A minibinder against the damage-inducible protein CinA

The surface covered by this minibinder was a patch of helices and neighbouring loops on CinA, a damage-inducible protein from Pseudomonadota. It mixed exposed hydrophobic side chains with polar and charged ones. Every structure and every effect on binding described here was computed, and none was measured.

The target sequence was: MDNLVDTLSKALLKKELRLVTAESCTGGMISMAITERAGSSAVFDRGFVTYSNTAKQDHLNVSPNILNHYGAVSMQCADAMALGALENSKADIAVSVTGIAGPGGSDKKPIGLVYIGIAVTGREPQVTECHFSGERSEVRKQACEKSLTLLIETTLTI

The starting binder, 94 residues long, was: RREKERQLREARERFEAASGGSPRFRRLAERILALAAAGELSADDEDELWDLFAELSPADQERLYAALREIAAALRSIFYFRVERFLKFRAADQ

The two are predicted to dock like this:
Amino acid sequence: MDNLVDTLSKALLKKELRLVTAESCTGGMISMAITERAGSSAVFDRGFVTYSNTAKQDHLNVSPNILNHYGAVSMQCADAMALGALENSKADIAVSVTGIAGPGGSDKKPIGLVYIGIAVTGREPQVTECHFSGERSEVRKQACEKSLTLLIETTLTI
Amino acid sequence: RREKERQLREARERFEAASGGSPRFRRLAERILALAAAGELSADDEDELWDLFAELSPADQERLYAALREIAAALRSIFYFRVERFLKFRAADQ
């Protein structure tokens, strides 16, 4: 975790970019990891923790049509959350995370299913469908680490 | 304000270039521009845009997707990406 945050923070700083997070199942883990380092205000604009569907609509402009048709754990919702985070912030790059950490899941949306969206100003959003193993805390940790990895990879392309 | 007006003018020009002279394409483009100017995209607005979009030929639908993506990228606009993504997601459900 610490190595990923250090790498991401240096990449963002070098490119003069600011990050916004839109977290659901990770509950703020990504923003907490980033802000653990001193000087994080130079690269981190804000974080949204939108745990309810109402919060996703109110703070990230996620369409009720998306939530009704696809649910909160969907590529469509992750896409909309990332765009909404960019729209409602001063950041240049957004990450969104929505998924099933457990203990409850379903046949269609099992524990470990997580969608991670990345949106960069001026580019099409990208969503990664992930299938993590383990219990609730392990799923959340893997989602946070994968989010940081995808952010590093994307930042290097800017 | 001045930036928004400039962006609307550029978006209109790009939609016109993509229209191929199609009246239905132009009608949809003008509705999208009106929503962009208002800064709103409600669920009812999405349903209206879908109804107009569904009346386009498949070729005109592809032109509209491409125009929305190009406009969104050129203007760095979240609004036009939201419209493109919404239409694409809904089309996939059909």

The binder's fifth helix made most of the contacts, spanning the target from Tyr70, past Asp79, Leu83 and Glu87, to the loop around Glu124. In each round a script made replacements in the parent, meaning the best design so far, and the variant was compared with that parent.

The first round put isoleucine in place of the binder's Lys88, a fifth-helix residue with no lasting target contact. Computed binding went up sharply, and this variant became the parent. Ile88 only grazed the target's Glu124, so the contacts left the size of the gain unexplained.

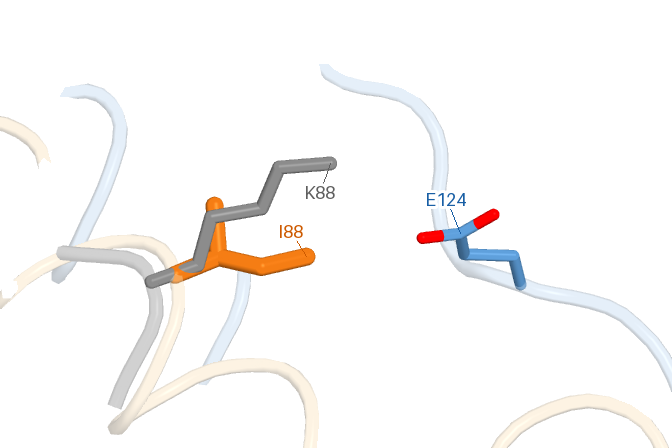
Isoleucine in place of Lys88 near the target's Glu124, with the old side chain gray, the new one orange and the target blue. Each close-up shows one of several predicted models, with close polar atoms joined by dashes; some don't hold up in repeat predictions, and the text doesn't count them.

Round two put serine in place of Arg76, a binder loop residue resting on the target's Thr121, and alanine in place of fifth-helix Phe81, which lay against the target's Leu83, Gly122, Arg123 and Glu124. Computed binding went down steeply. Ser76 hardly reached Thr121, Ala81 made no stable contact, and the binder's Phe89 stopped packing against the target's Tyr70. Lost hydrophobic contact was a likely cause, though either replacement could have contributed.

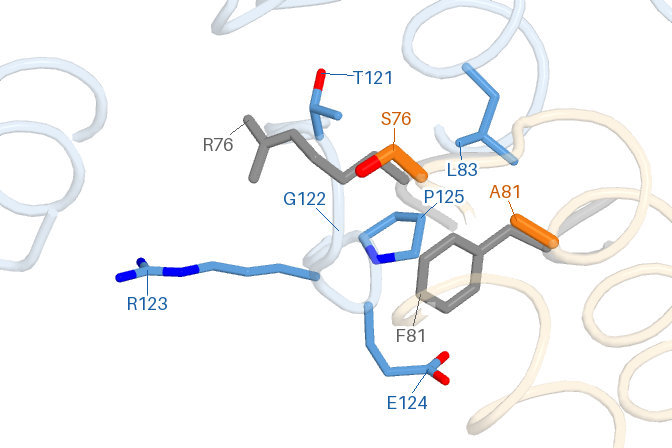
Alanine in place of Phe81 and serine in place of Arg76, with the target's Leu83 and Thr121 through Pro125.

Round three combined histidine in place of Arg76, beside the target's Thr121, with valine in place of Phe89. That fifth-helix residue sat against the target's Ile66, Tyr70, Gln76 and Asp79, and its backbone hydrogen-bonded to Tyr70. The pair sent computed binding far down. The binder could not be placed reliably, so no contacts were available to apportion the loss.

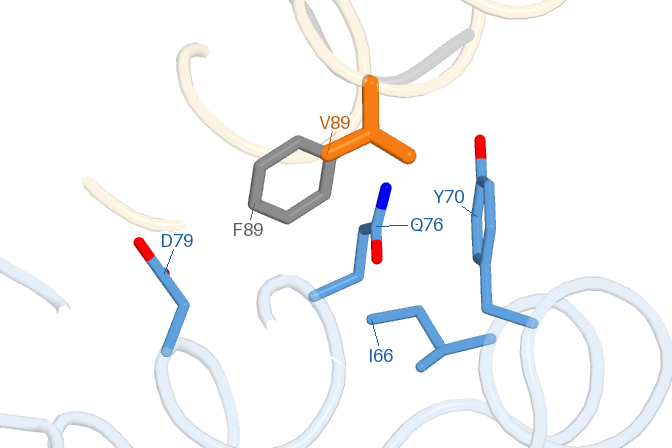
Valine in place of Phe89, laid onto the parent's pose beside the target's Ile66, Tyr70, Gln76 and Asp79.

In round four, tryptophan in place of Phe89 changed only the ring facing that same target patch. Computed binding went down. Trp89 kept the backbone hydrogen bond and still met the target's Ile66, Gln76 and Asp79, but no longer packed against Tyr70. The larger ring probably fitted the site less well.

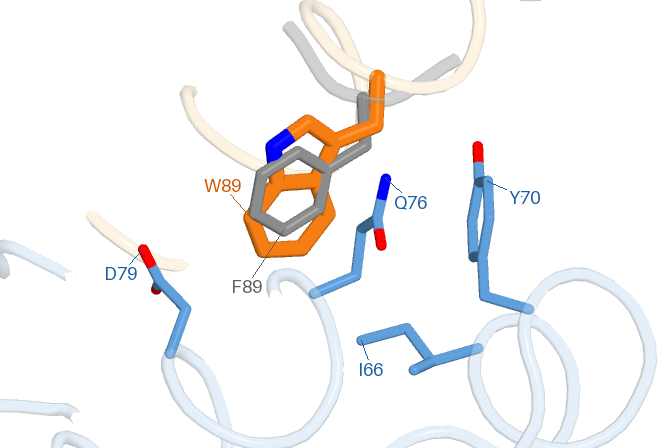
Tryptophan in place of Phe89, with the target's Ile66, Tyr70, Gln76 and Asp79.

Round five brought methionine in place of Leu64, a fourth-helix residue without regular target contact, and glutamine in place of Phe81, which covered the target's Leu83 and the Glu124 loop. Computed binding went down a long way. Gln81 touched the target's Leu83 and Thr121 and hydrogen-bonded to the backbone of Gly122 and Arg123. Farther along, the binder lost Phe89's packing against the target's Tyr70 and Asp93's hydrogen bond to the target's His69. Polar bonds may have been poor compensation for a hydrophobic ring, although the methionine's share was unknown.

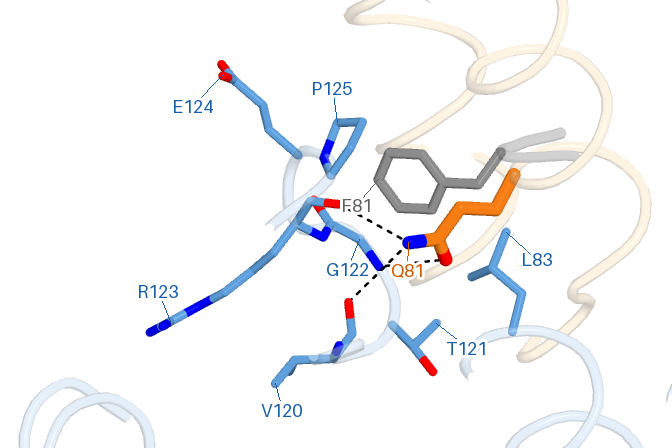
Glutamine in place of Phe81, with the target's Leu83 and Val120 through Pro125.

Round six set arginine in place of Glu13, on the binder's first helix and outside the interface. Computed binding stayed about level, and the parent was kept. Arg13 did not engage the target either, which probably explained why reversing the charge mattered so little.

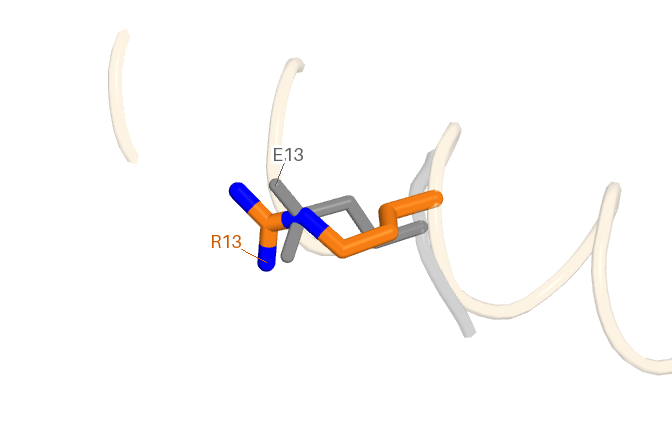
Arginine in place of Glu13, with no target residue near enough to draw.

Round seven tried leucine in place of Phe89, the ring against the target's Ile66, Tyr70, Gln76 and Asp79. Computed binding went down heavily, and no dependable bound arrangement emerged. Since leucine is also hydrophobic, the site seemed to require more, perhaps the breadth of a flat ring.

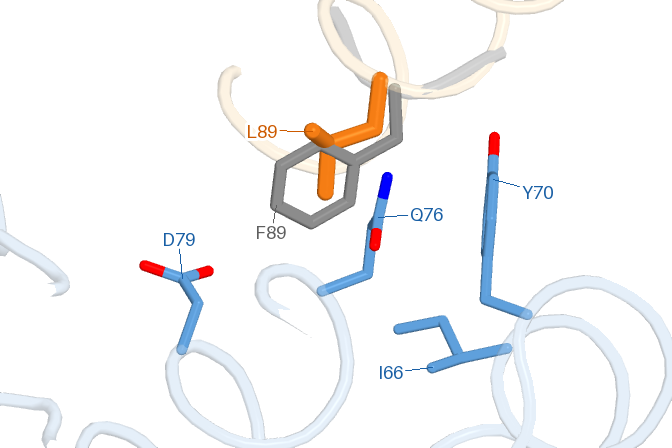
Leucine in place of Phe89, with the target's Ile66, Tyr70, Gln76 and Asp79.

Round eight placed histidine in place of fifth-helix Arg82, which touched the target's Asn61 and formed a salt bridge with its Glu87. This drove computed binding far down and left the binder's position uncertain. Histidine is shorter and mostly uncharged, so it probably could not sustain the bridge.

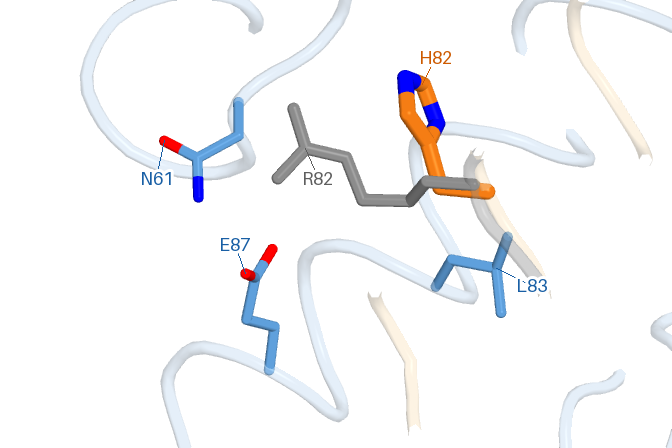
Histidine in place of Arg82, laid onto the parent's pose beside the target's Asn61, Leu83 and Glu87.

With asparagine in place of Phe89, round nine returned to the ring facing the target's Tyr70 patch. Computed binding went down greatly, without a trustworthy model of the complex. A small polar amide presumably could not cover that surface, consistent with aromatic tryptophan having cost less.

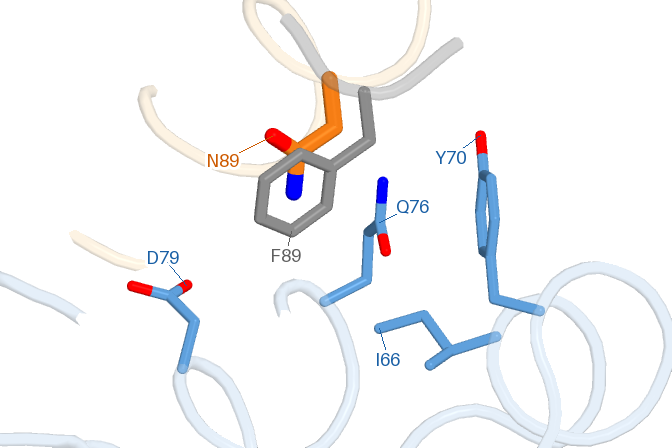
Asparagine in place of Phe89, with the target's Ile66, Tyr70, Gln76 and Asp79.

Round ten put tryptophan in place of Phe81, against the target's Leu83 and Gly122 through Glu124. Here computed binding went down. Trp81 traded contact with the target's Gly122 for Pro125 and hydrogen-bonded to the backbone of Arg123, while the binder's Glu84 no longer sat near the like-charged Glu124 of the target. The extra bulk may have disturbed the fit enough to outweigh those apparent advantages.

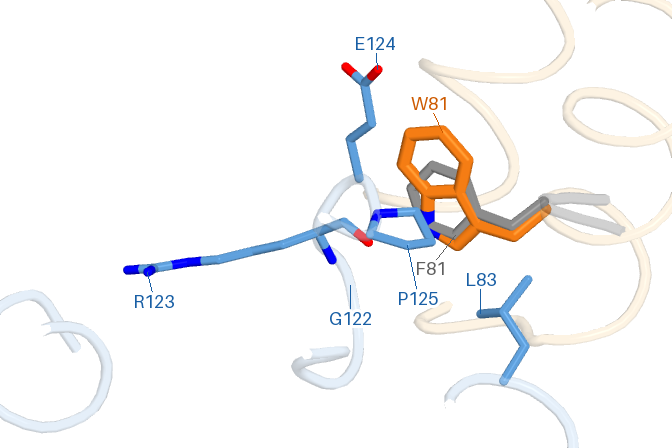
Tryptophan in place of Phe81, with the target's Leu83 and Gly122 through Pro125.

Round eleven introduced phenylalanine in place of Arg14, a first-helix residue with no persistent target contact. There was little change in computed binding, and the parent stood. The new ring likewise found no partner, presumably lying too far from the target to matter.

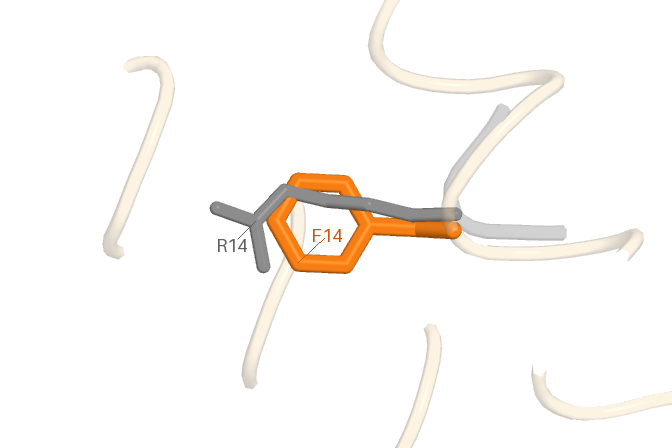
Phenylalanine in place of Arg14, with no target residue within drawing range.

Round twelve put tyrosine in place of Phe86, which lay on the fifth helix without a settled target contact. Computed binding went up, and Tyr86 joined Ile88 in the parent. The tyrosine rested against the target's Asn65 and hydrogen-bonded to it. Its added hydroxyl probably gave the ring a way to engage this polar part of the site.

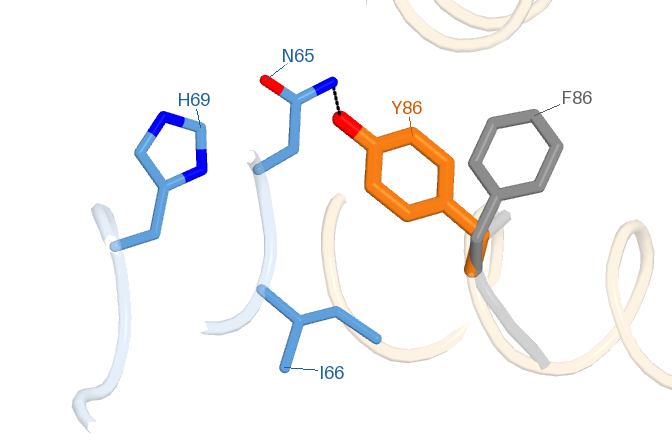
Tyrosine in place of Phe86, with the target's Asn65, Ile66 and His69.

Round thirteen tried tyrosine in place of Asp93, which touched and hydrogen-bonded to the target's Tyr70 from the end of the fifth helix. Computed binding held roughly steady, so the aspartate stayed. Tyr93 lay against the target's His69 and Tyr70 and hydrogen-bonded to the backbone of Asn65. The binder's Tyr86 and Phe89 gained contact with the target's Ile66, but Phe89 lost its packing against Tyr70, so gains and losses may have cancelled.

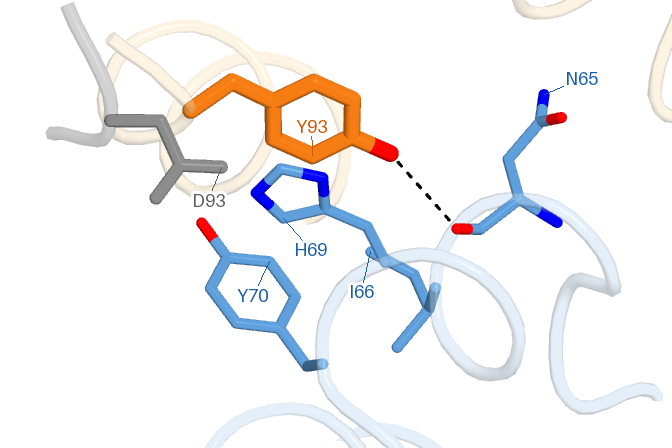
Tyrosine in place of Asp93, with the target's Asn65, Ile66, His69 and Tyr70.

Round fourteen set threonine in place of Arg82. In this parent the arginine bridged to the target's Glu87, touched Asn61 and hydrogen-bonded to the backbone of Leu60 and Asn61. Computed binding went down sharply, and the binder had no reliable placement. Like histidine, threonine probably lacked the necessary reach and charge.

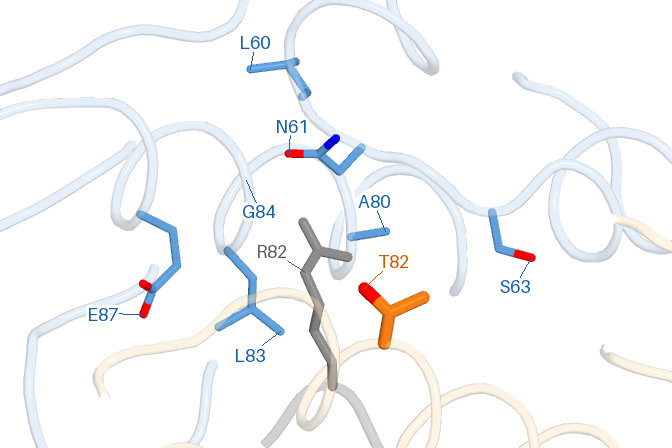
Threonine in place of Arg82, with target residues including Leu60, Asn61, Leu83 and Glu87.

In round fifteen came phenylalanine in place of Leu64, on the fourth helix and without a regular target partner. Computed binding barely moved, and the replacement was not kept. Phe64 also stayed out of the interface. New contacts from the binder's Arg76 and Phe89 to the target's Gly122 and Ile66, respectively, apparently added little.

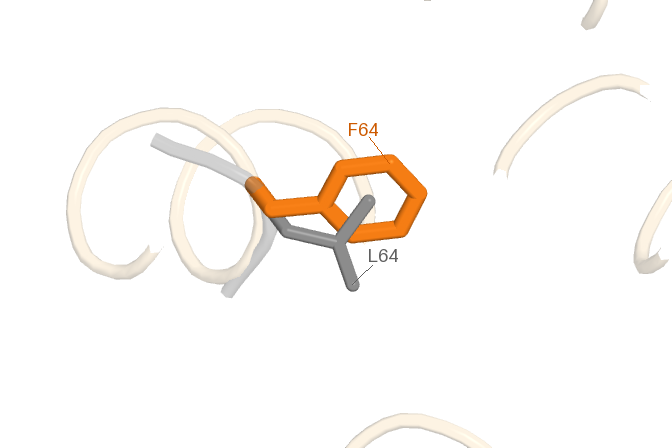
Phenylalanine in place of Leu64, with no target residue close enough to show.

Round sixteen made two fifth-helix replacements: threonine in place of Ile78, which touched the target's Leu83, Leu86 and Glu87, and leucine in place of Glu84, which sat against the target's Glu124. Together they took computed binding up, and both entered the parent. Thr78 lost contact with Leu83 but kept the others, and Leu84 still met Glu124. The binder's Arg69 gained a salt bridge to that glutamate, and its Arg76 reached the target's Gly122. Relief of charge repulsion was a plausible reason, but neither replacement was tested alone.

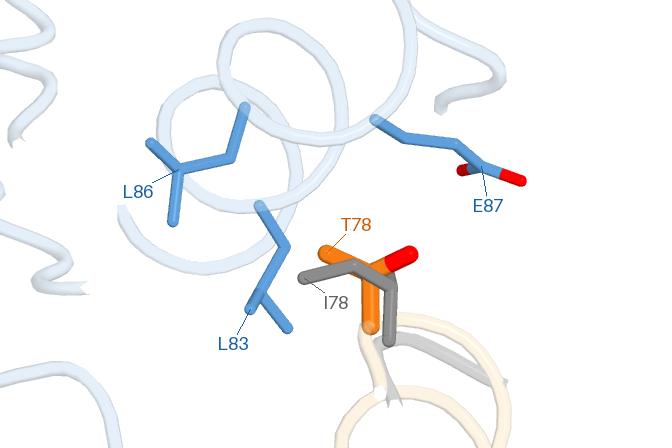
Threonine in place of Ile78, with the target's Leu83, Leu86 and Glu87.

Round seventeen paired leucine in place of Phe81, against the target's Leu83 and Gly122 through Glu124, with lysine in place of Arg82, which now touched the target's Leu83 and bridged to Glu87. Computed binding was essentially unchanged, and the parent remained. Both new residues reproduced the old contacts, although the binder's Arg76 let go of Gly122. Preserving hydrophobic bulk and a long positive side chain seemed sufficient.

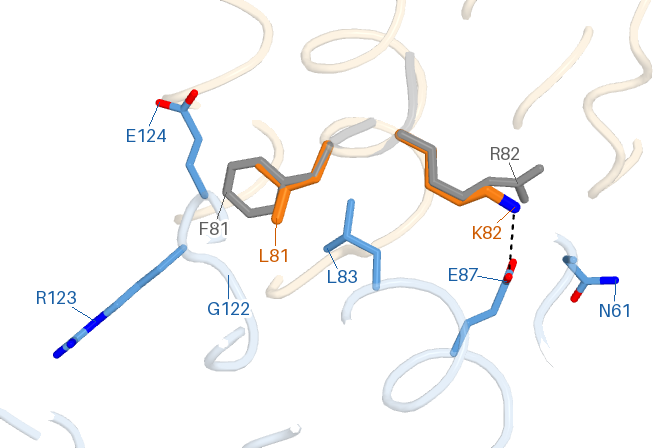
Leucine in place of Phe81 and lysine in place of Arg82, with the target's Asn61, Leu83, Glu87 and Gly122 through Glu124.

The best design overall came from round sixteen and carried Thr78, Leu84, Tyr86 and Ile88. Its computed binding was far above that of the start, and its interface was predicted with confidence.

Its sequence was: RREKERQLREARERFEAASGGSPRFRRLAERILALAAAGELSADDEDELWDLFAELSPADQERLYAALREIAAALRSTFYFRVLRYLIFRAADQ

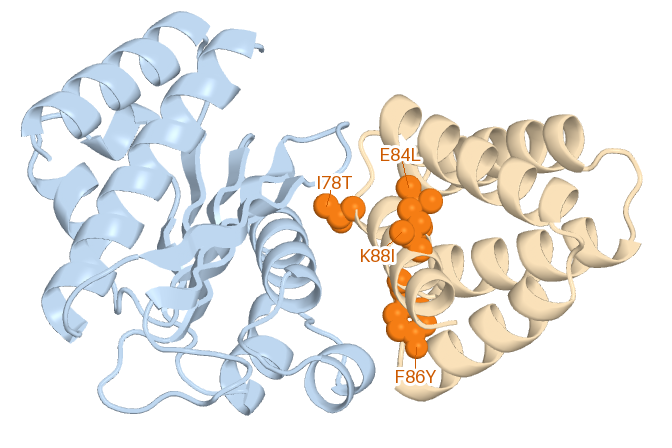
The whole final complex, with the target pale blue, the binder pale orange and the side chains that differ from the start as orange spheres.

The predictions favored an interface carried by binder positions 81, 82 and 89. Position 81 suited a medium-to-large hydrophobic side chain against the target's Leu83 and nearby loop, and position 82 a long positive one reaching the target's Glu87. Phenylalanine with arginine served, as did leucine with lysine. Position 89 did best with phenylalanine beside the target's Tyr70. Around these, the predictions favored isoleucine at 88, tyrosine at 86 facing the target's Asn65, and threonine at 78 together with an uncharged leucine at 84 beside the target's Glu124. They disfavored tryptophan at 81 or 89, nonaromatic residues at 89, shorter neutral residues at 82 and, on the evidence of paired replacements only, small or polar residues at 81.